The target was a trafficking protein particle complex subunit from Eumetazoa.

Target sequence: MALSVAVVGKDNEPLYVHTSSPDTDLKFHYIIHTCLDVIEEKTSSLTKSTQDPRELYLGLLYPTEDYKVYGYVTNTKIKFVIVVDSGNATLRDNDIRMMFRKVHSAYVAMVSNPFYNHGDPIKSTMFQKAVDTLMVTDGP

Starting minibinder sequence: SSEEERKIAEIKLKKYETYYKDFKKEKYEDFIKNHPEFKGFSKEQIEAMLLWIIKFYKKLLNQ

The two are predicted to dock like this:
């Protein structure tokens, strides 16, 4: 499950940031902000020409000792970032893909609201609930 | 409620505005000493990140 989930606009404006703990809030904000440069490199790199051009999932952006950071970019250039614990052996690449599909589906539902202005922070309760299903929970 | 959500955002905004105020007032080395949670981040990384976070919460509160 995720330690942090973020949505970033096409102009790199922050639209949504969720972290699992107030003690790590700053760290995950920093990780998310830092990964935007990596996303830009991946989306602009010609060395990726063998990838399916319709593939939205960028995969692992970078690992750290403690975290793995994954990226996803919509056709409208909205970016999603998911941060997971690097020691979580149960999360497979396909699990991360499914997590991004949930975020993308929730995002599409949220932006369908005619009162949502593009570029505004996401305040939708339904979107928040969808993200909550992806987050780490305290064990029993 | 939307009032509770607004209060949480105000607390977060104040937190990061305080970091930024200290960051601009203090020398980088002193800022890191006073705020060890920023260890390992360059001066440029801290400034860019704090402004980005502050922009988010300011916009969230204006809606």

All structures and changes in binding described here were predicted by computation, and none was measured.

The first trial, Y16H + M49F + F56Y, ranked about level with the starting design, which remained the incumbent. The binder's His16 lost the hydrogen bond that tyrosine had made to target Asp25 and only grazed target Leu26 and His29. Conversely, Phe49 extended the methionine's contacts with target Tyr30 and His33 to Leu26 and His29, and Tyr56 added a hydrogen bond to the backbone of target Val17. Gains and losses may have cancelled.

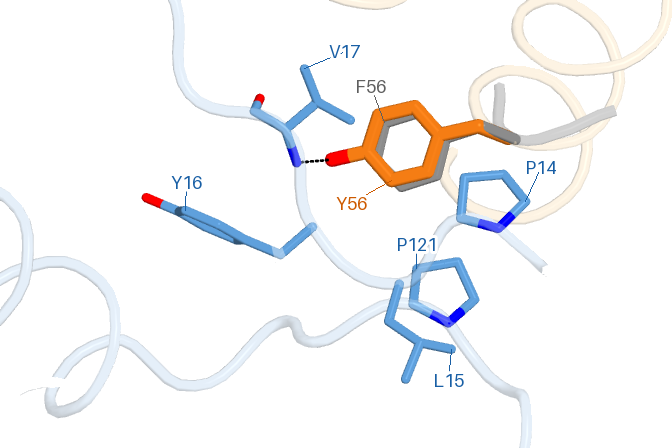
F56Y is shown with target Pro14, Leu15, Tyr16, Val17 and Pro121, with the old side chain gray, the new one orange and the target's residues blue. Here and below, any dashes link polar atoms that lie close in one sampled model; the description keeps to bonds found in a majority of the models.

K12Y + K59R was predicted to boost binding and became the incumbent. In the binder's first helix, Tyr12 lay against target Pro22 and Asp25, where lysine had only brushed Asp25. In the third helix, Arg59 preserved the contacts with the target's Gly119 backbone and Pro121, and added a salt bridge to Asp120, an interaction well suited to its broad guanidinium group. Some packing against target His29 and Pro121 was lost elsewhere, and neither replacement could be credited separately.

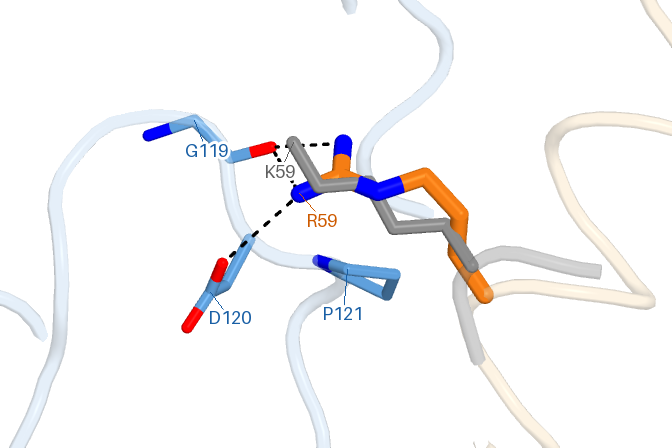
K59R is shown with target Gly119, Asp120 and Pro121.

With F38Y, the design ranked far worse and was discarded. Phe38, in a binder loop, had rested against target Leu26, but the variant could not be placed reliably on the target. The added hydroxyl may have been too polar or bulky for this hydrophobic contact.

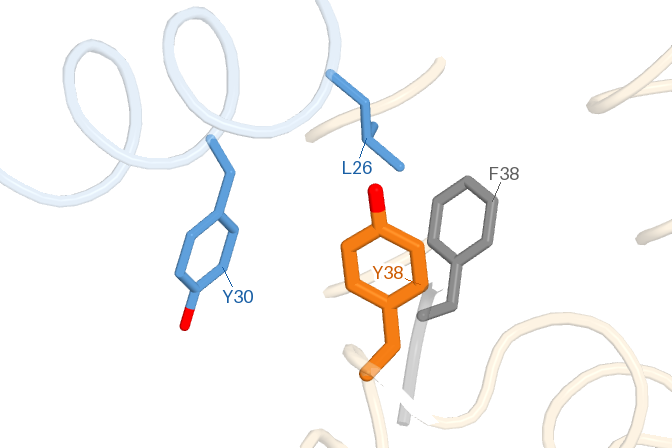
F38Y is shown near target Leu26 and Tyr30, with the variant laid onto the earlier design's pose.

The predicted effect of Y16F + Y19F + A48K was negative, and the incumbent stood. The binder's Phe16 still covered target Leu26 but, lacking a hydroxyl, lost the hydrogen bonds to target Asp25 and the Leu26 backbone. The salt bridge from binder Lys15 to Asp25 also disappeared. Binder positions 19 and 48 stayed at the margin of the interface, so the loss of these polar contacts was the likeliest cause.

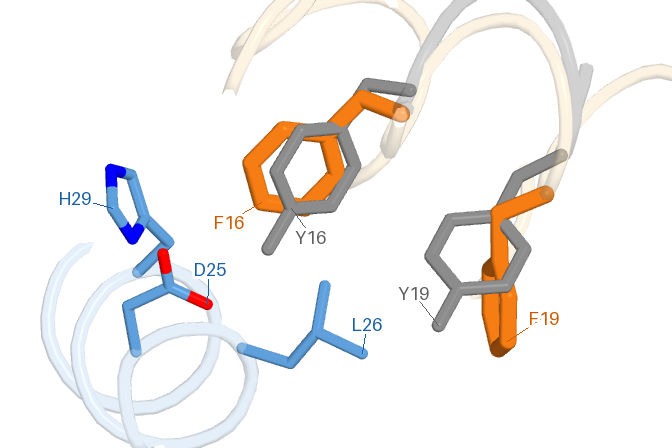
Y16F and Y19F are shown with target Asp25, Leu26 and His29.

F56T made the design much less likely to bind, by the model, and was rejected. The ring of binder Phe56 had spanned target Pro14, Leu15, Tyr16 and Val17. The variant gave no dependable complex, plausibly because a short, branched threonine could not cover that stretch.

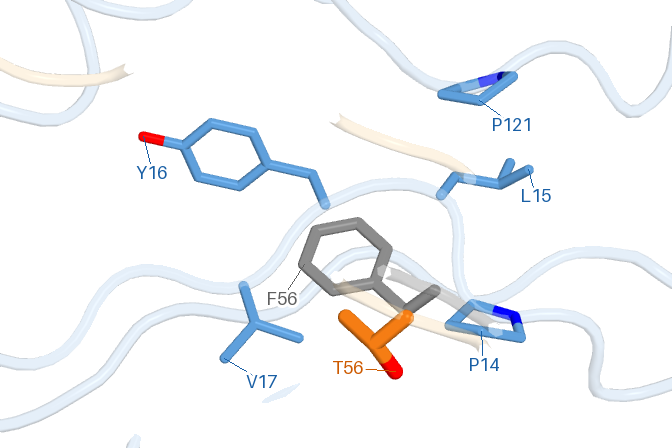
F56T is shown with target Pro14, Leu15, Tyr16, Val17 and Pro121.

Y20F + I32V + W52F ranked far below the incumbent, and its placement was uncertain. Binder Tyr20 and Ile32 had made no consistent target contact. Binder Trp52, by contrast, had sat among target Val8, Pro14, Ile32, His33 and Leu36 while hydrogen bonding to the backbone of target Asn12. Phenylalanine is smaller and has no ring donor, making W52F the main suspect, although the other replacements could have disturbed the binder's fold.

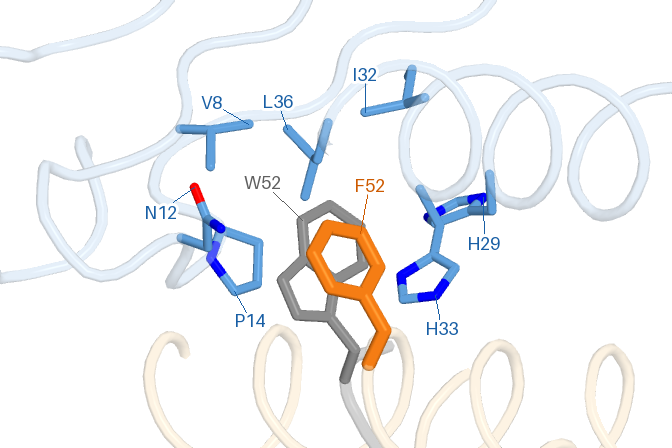
W52F is shown with target Val8, Asn12, Pro14, His29, Ile32, His33 and Leu36.

W52Y + R59K was predicted to diminish binding greatly and was not retained. No trustworthy pose emerged. Lysine at binder position 59 had been compatible with the starting complex, so suspicion again fell on the loss of Trp52. Tyrosine can donate a hydrogen bond, but probably could not reproduce the indole's shape and donor position together.

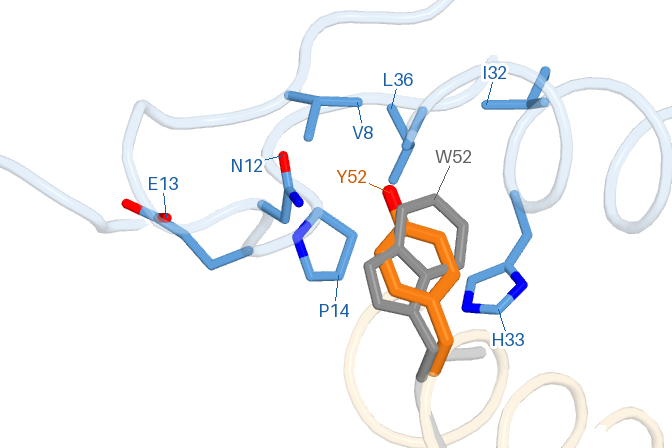
W52Y is shown near target Val8, Asn12, Glu13, Pro14, Ile32, His33 and Leu36, with the variant laid onto the earlier design's pose.

F41R ranked better and was carried forward. In the binder's loop, arginine lay against target Tyr30 as phenylalanine had, a contact suited to its long chain and flat, charged end. Elsewhere, binder Tyr16 gained a hydrogen bond and packing with target His29, and Met49 exchanged target Leu26 for His29. The benefit may therefore have come from a small adjustment of the surrounding interface.

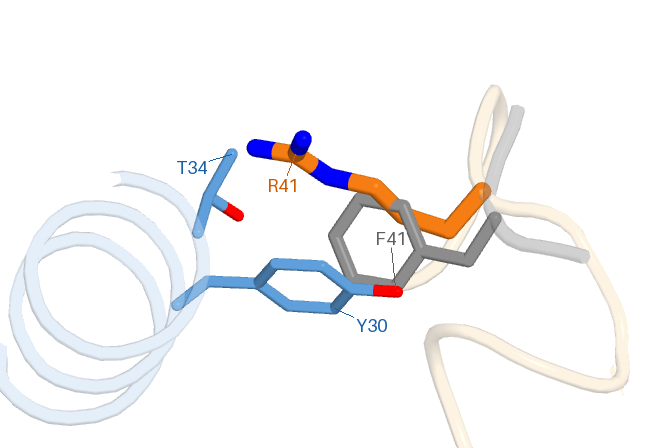
F41R is shown with target Tyr30 and Thr34.

For M49I + F56W + N62Q, the predicted effect was strongly negative, leaving the incumbent in place. The binder's Ile49 no longer reached target His29, whereas the larger Trp56 now did, and Gln62 remained peripheral. Binder Tyr16 lost its hold on His29, and Lys15 its salt bridge to target Asp25, despite new hydrogen bonds from binder Arg41 and Tyr57. Tryptophan may have crowded the region, but the shorter reach of isoleucine could also have contributed.

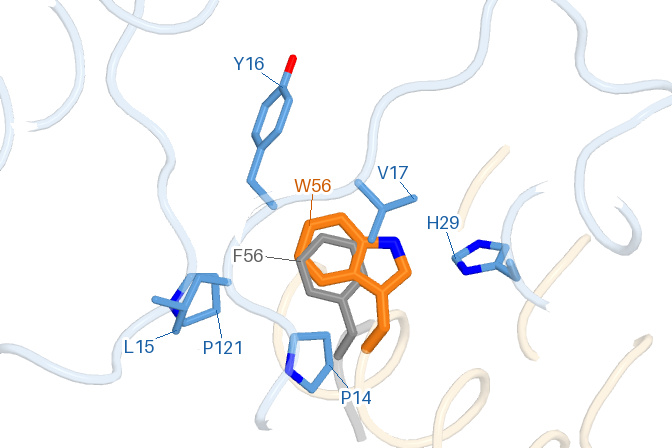
F56W is shown with target Pro14, Leu15, Tyr16, Val17, His29 and Pro121.

F38M + F56N + L60I ranked much worse and was dropped, with no reliable binding mode. The binder gave up the aromatic rings that had met target Leu26 and Tyr30 and the Pro14 to Val17 stretch, along with the leucine beside target Pro121 and Lys123. The result with threonine suggested that a small, polar asparagine at position 56 might alone have accounted for the decline.

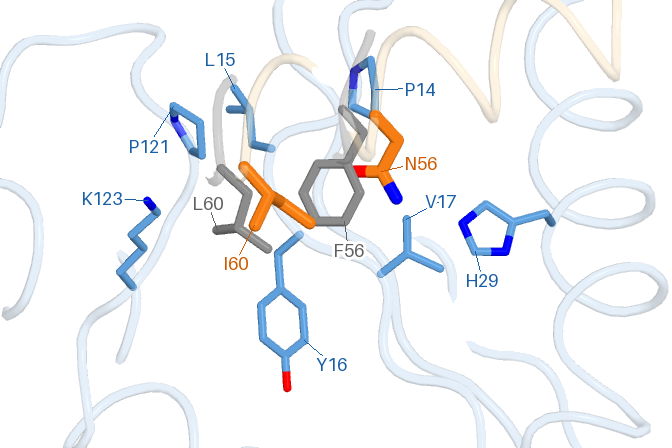
F56N and L60I are shown with target Pro14, Leu15, Tyr16, Val17, His29, Pro121 and Lys123.

By the model, K15N + A48V was far less likely to bind, and it was set aside. Short and uncharged, the binder's Asn15 made no lasting contact where lysine had paired with target Asp25, and binder Tyr16 also lost its hydrogen bond to that aspartate. Val48 gained contact with target His33, but the binder's Met49 and Trp52 each lost some packing. The weakened hold on Asp25 was a plausible cause, though not an isolated one.

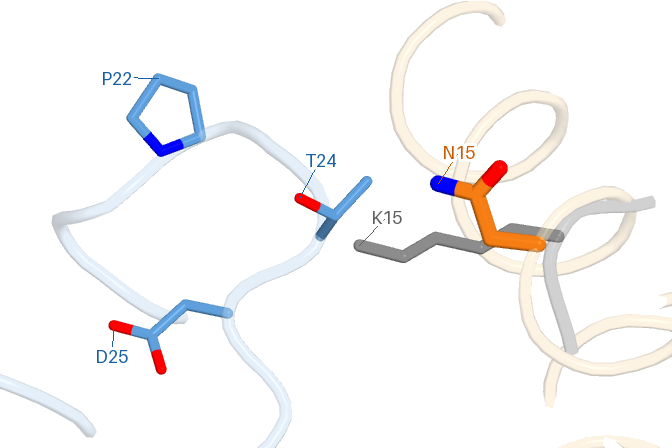
K15N is shown with target Pro22, Thr24 and Asp25.

Y12F + F38W ranked worse than the incumbent, which was kept. The binder adopted a different pose, with Phe12 against target His29 and His33 instead of Pro22 and Asp25. Trp38 had no persistent partner where phenylalanine had met target Leu26 and Tyr30. Together with F38Y, this hinted that position 38 had little room for a larger side chain, although the shift obscured each replacement's role.

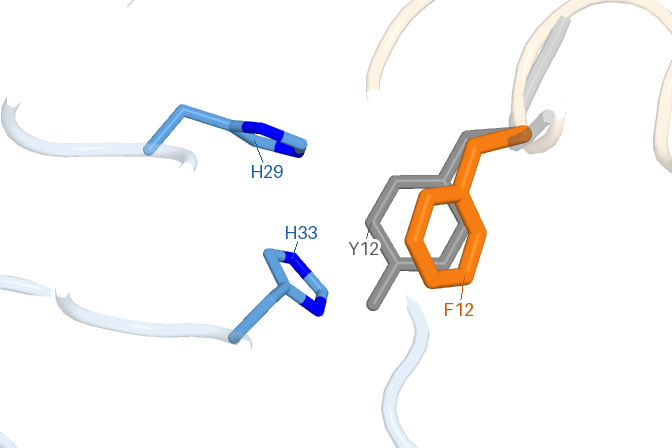
Y12F is shown with target His29 and His33, with the old binder laid onto the new pose.

A large loss of binding was predicted for K55R + Y57E + L60R, which yielded no credible complex and was abandoned. Binder Lys55 had only skimmed target Glu13, but Tyr57 had both lain against and hydrogen bonded to target His29, and Leu60 had met target Pro121 and Lys123. Glutamate removed the aromatic surface, while arginine at position 60 may have been repelled by Lys123.

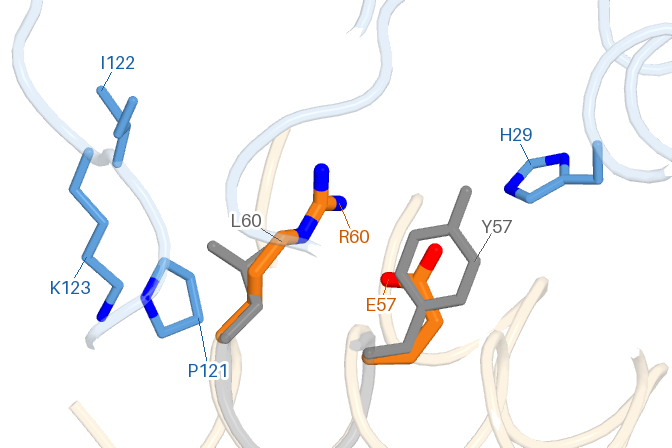
Y57E and L60R are shown with target His29, Pro121, Ile122 and Lys123.

The predicted effect of Y12K + R41M + F56Y was positive, and all three replacements entered the incumbent. The binder's Lys12 traded tyrosine's packing for a salt bridge with target Asp25, and Met41 maintained the contact with target Tyr30. Tyr56 covered the same stretch as phenylalanine while hydrogen bonding to the target's Val17 backbone, as in the first trial. The new polar contacts may have outweighed those that binder Tyr16 and Met49 lost at target His29.

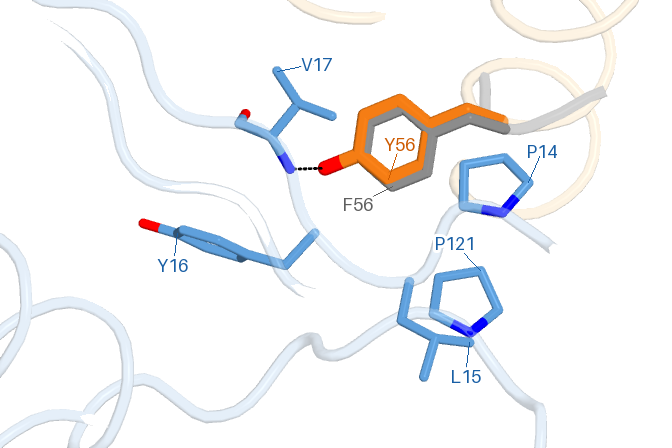
F56Y is shown with target Pro14, Leu15, Tyr16, Val17 and Pro121.

M41F was predicted to diminish binding, so methionine stayed. Both binder side chains lay against target Tyr30, and the contacts did not explain the difference. As in the F41R trial, a flexible chain outranked the ring in a direct comparison.

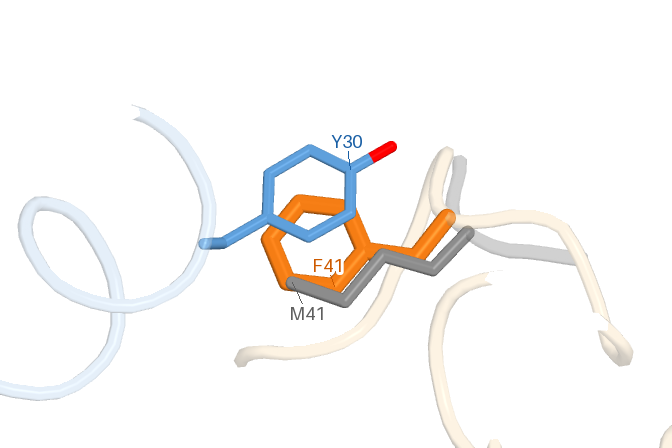
M41F is shown with target Tyr30.

K12Y + M41F + Q45H ranked better and replaced the incumbent. The binder's Tyr12 gave up the salt bridge but lay against target Thr19 and Asp25 and hydrogen bonded to the Ser20 backbone. His45 met target Tyr30 and Thr34, where glutamine had only grazed Tyr30. Phe41 now reached target Leu26 as well, and the backbone of binder Ser42 bonded to Tyr30. Because M41F alone had ranked worse, one or both of the other replacements probably outweighed its cost or gave the ring a better setting.

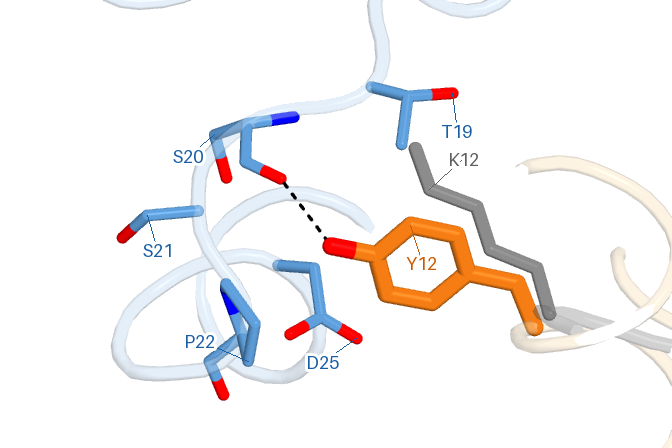
K12Y is shown with target Thr19, Ser20, Ser21, Pro22 and Asp25.

L60W left predicted binding essentially unchanged and was not adopted. The binder's Trp60 reproduced leucine's packing against target Pro121 and Lys123, and the backbone hydrogen bond to Lys123 persisted. Binder Gln63 gained contacts along this target loop, while Asn62 lost its hydrogen bond to Lys123. The site appeared to tolerate extra bulk without rewarding it.

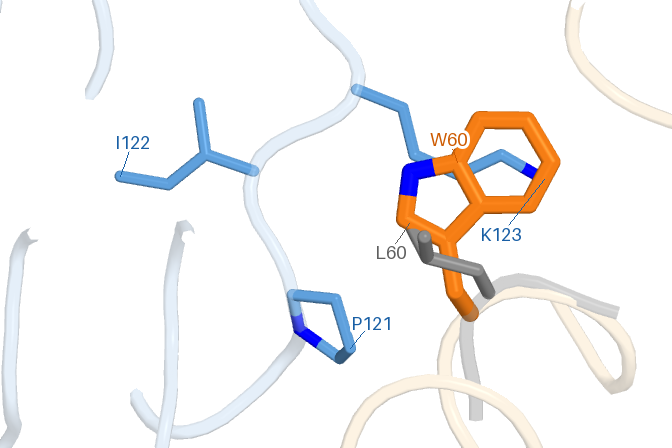
L60W is shown with target Pro121, Ile122 and Lys123.

The best design was thus that of the sixteenth trial. It differed from the start by K12Y + Q45H + F56Y + K59R, ranked far better, and had a confidently predicted interface.

Final sequence: SSEEERKIAEIYLKKYETYYKDFKKEKYEDFIKNHPEFKGFSKEHIEAMLLWIIKYYKRLLNQ

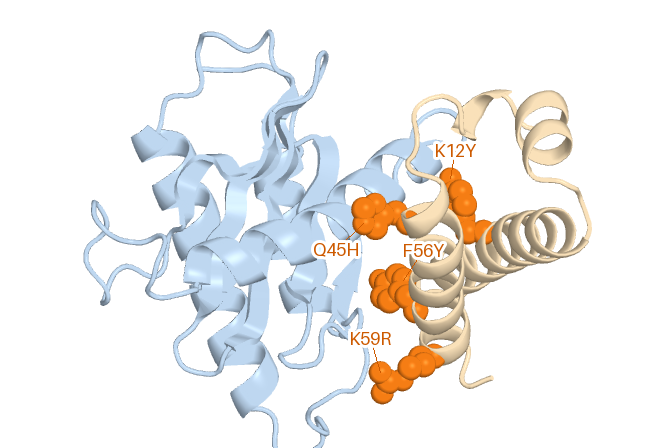
The final complex is shown with the target pale blue, the binder pale orange and the side chains that differ from the start as orange spheres.

The predictions favored an interface centered on the binder's third helix. Position 52 called for tryptophan, which filled a largely hydrophobic site and bonded to the target's Asn12 backbone. Position 56 suited phenylalanine or tyrosine across target Pro14 to Val17, with tyrosine adding a backbone hydrogen bond. Around target Tyr30 and His29, the best design used His45, Met49, Ile53 and Tyr57. At the target's Asp120 to Lys123 loop, it combined a positive Arg59 with a hydrophobic residue at position 60, where leucine sufficed.

Along the first helix, the predictions favored the charge of Lys15 and the hydroxyl of Tyr16 facing target Asp25, with the loop residue Phe38 beside target Leu26. Binder positions 12 and 41 depended on context, accepting tyrosine or lysine at the former and arginine, methionine or phenylalanine at the latter. The clearest replacements to avoid, each tested alone, were threonine at position 56 and tyrosine at 38. Combined replacements also argued against shrinking Trp52, placing asparagine or tryptophan at 56, giving up the Lys15 and Tyr16 bonds to target Asp25, and introducing glutamate at 57 together with arginine at 60.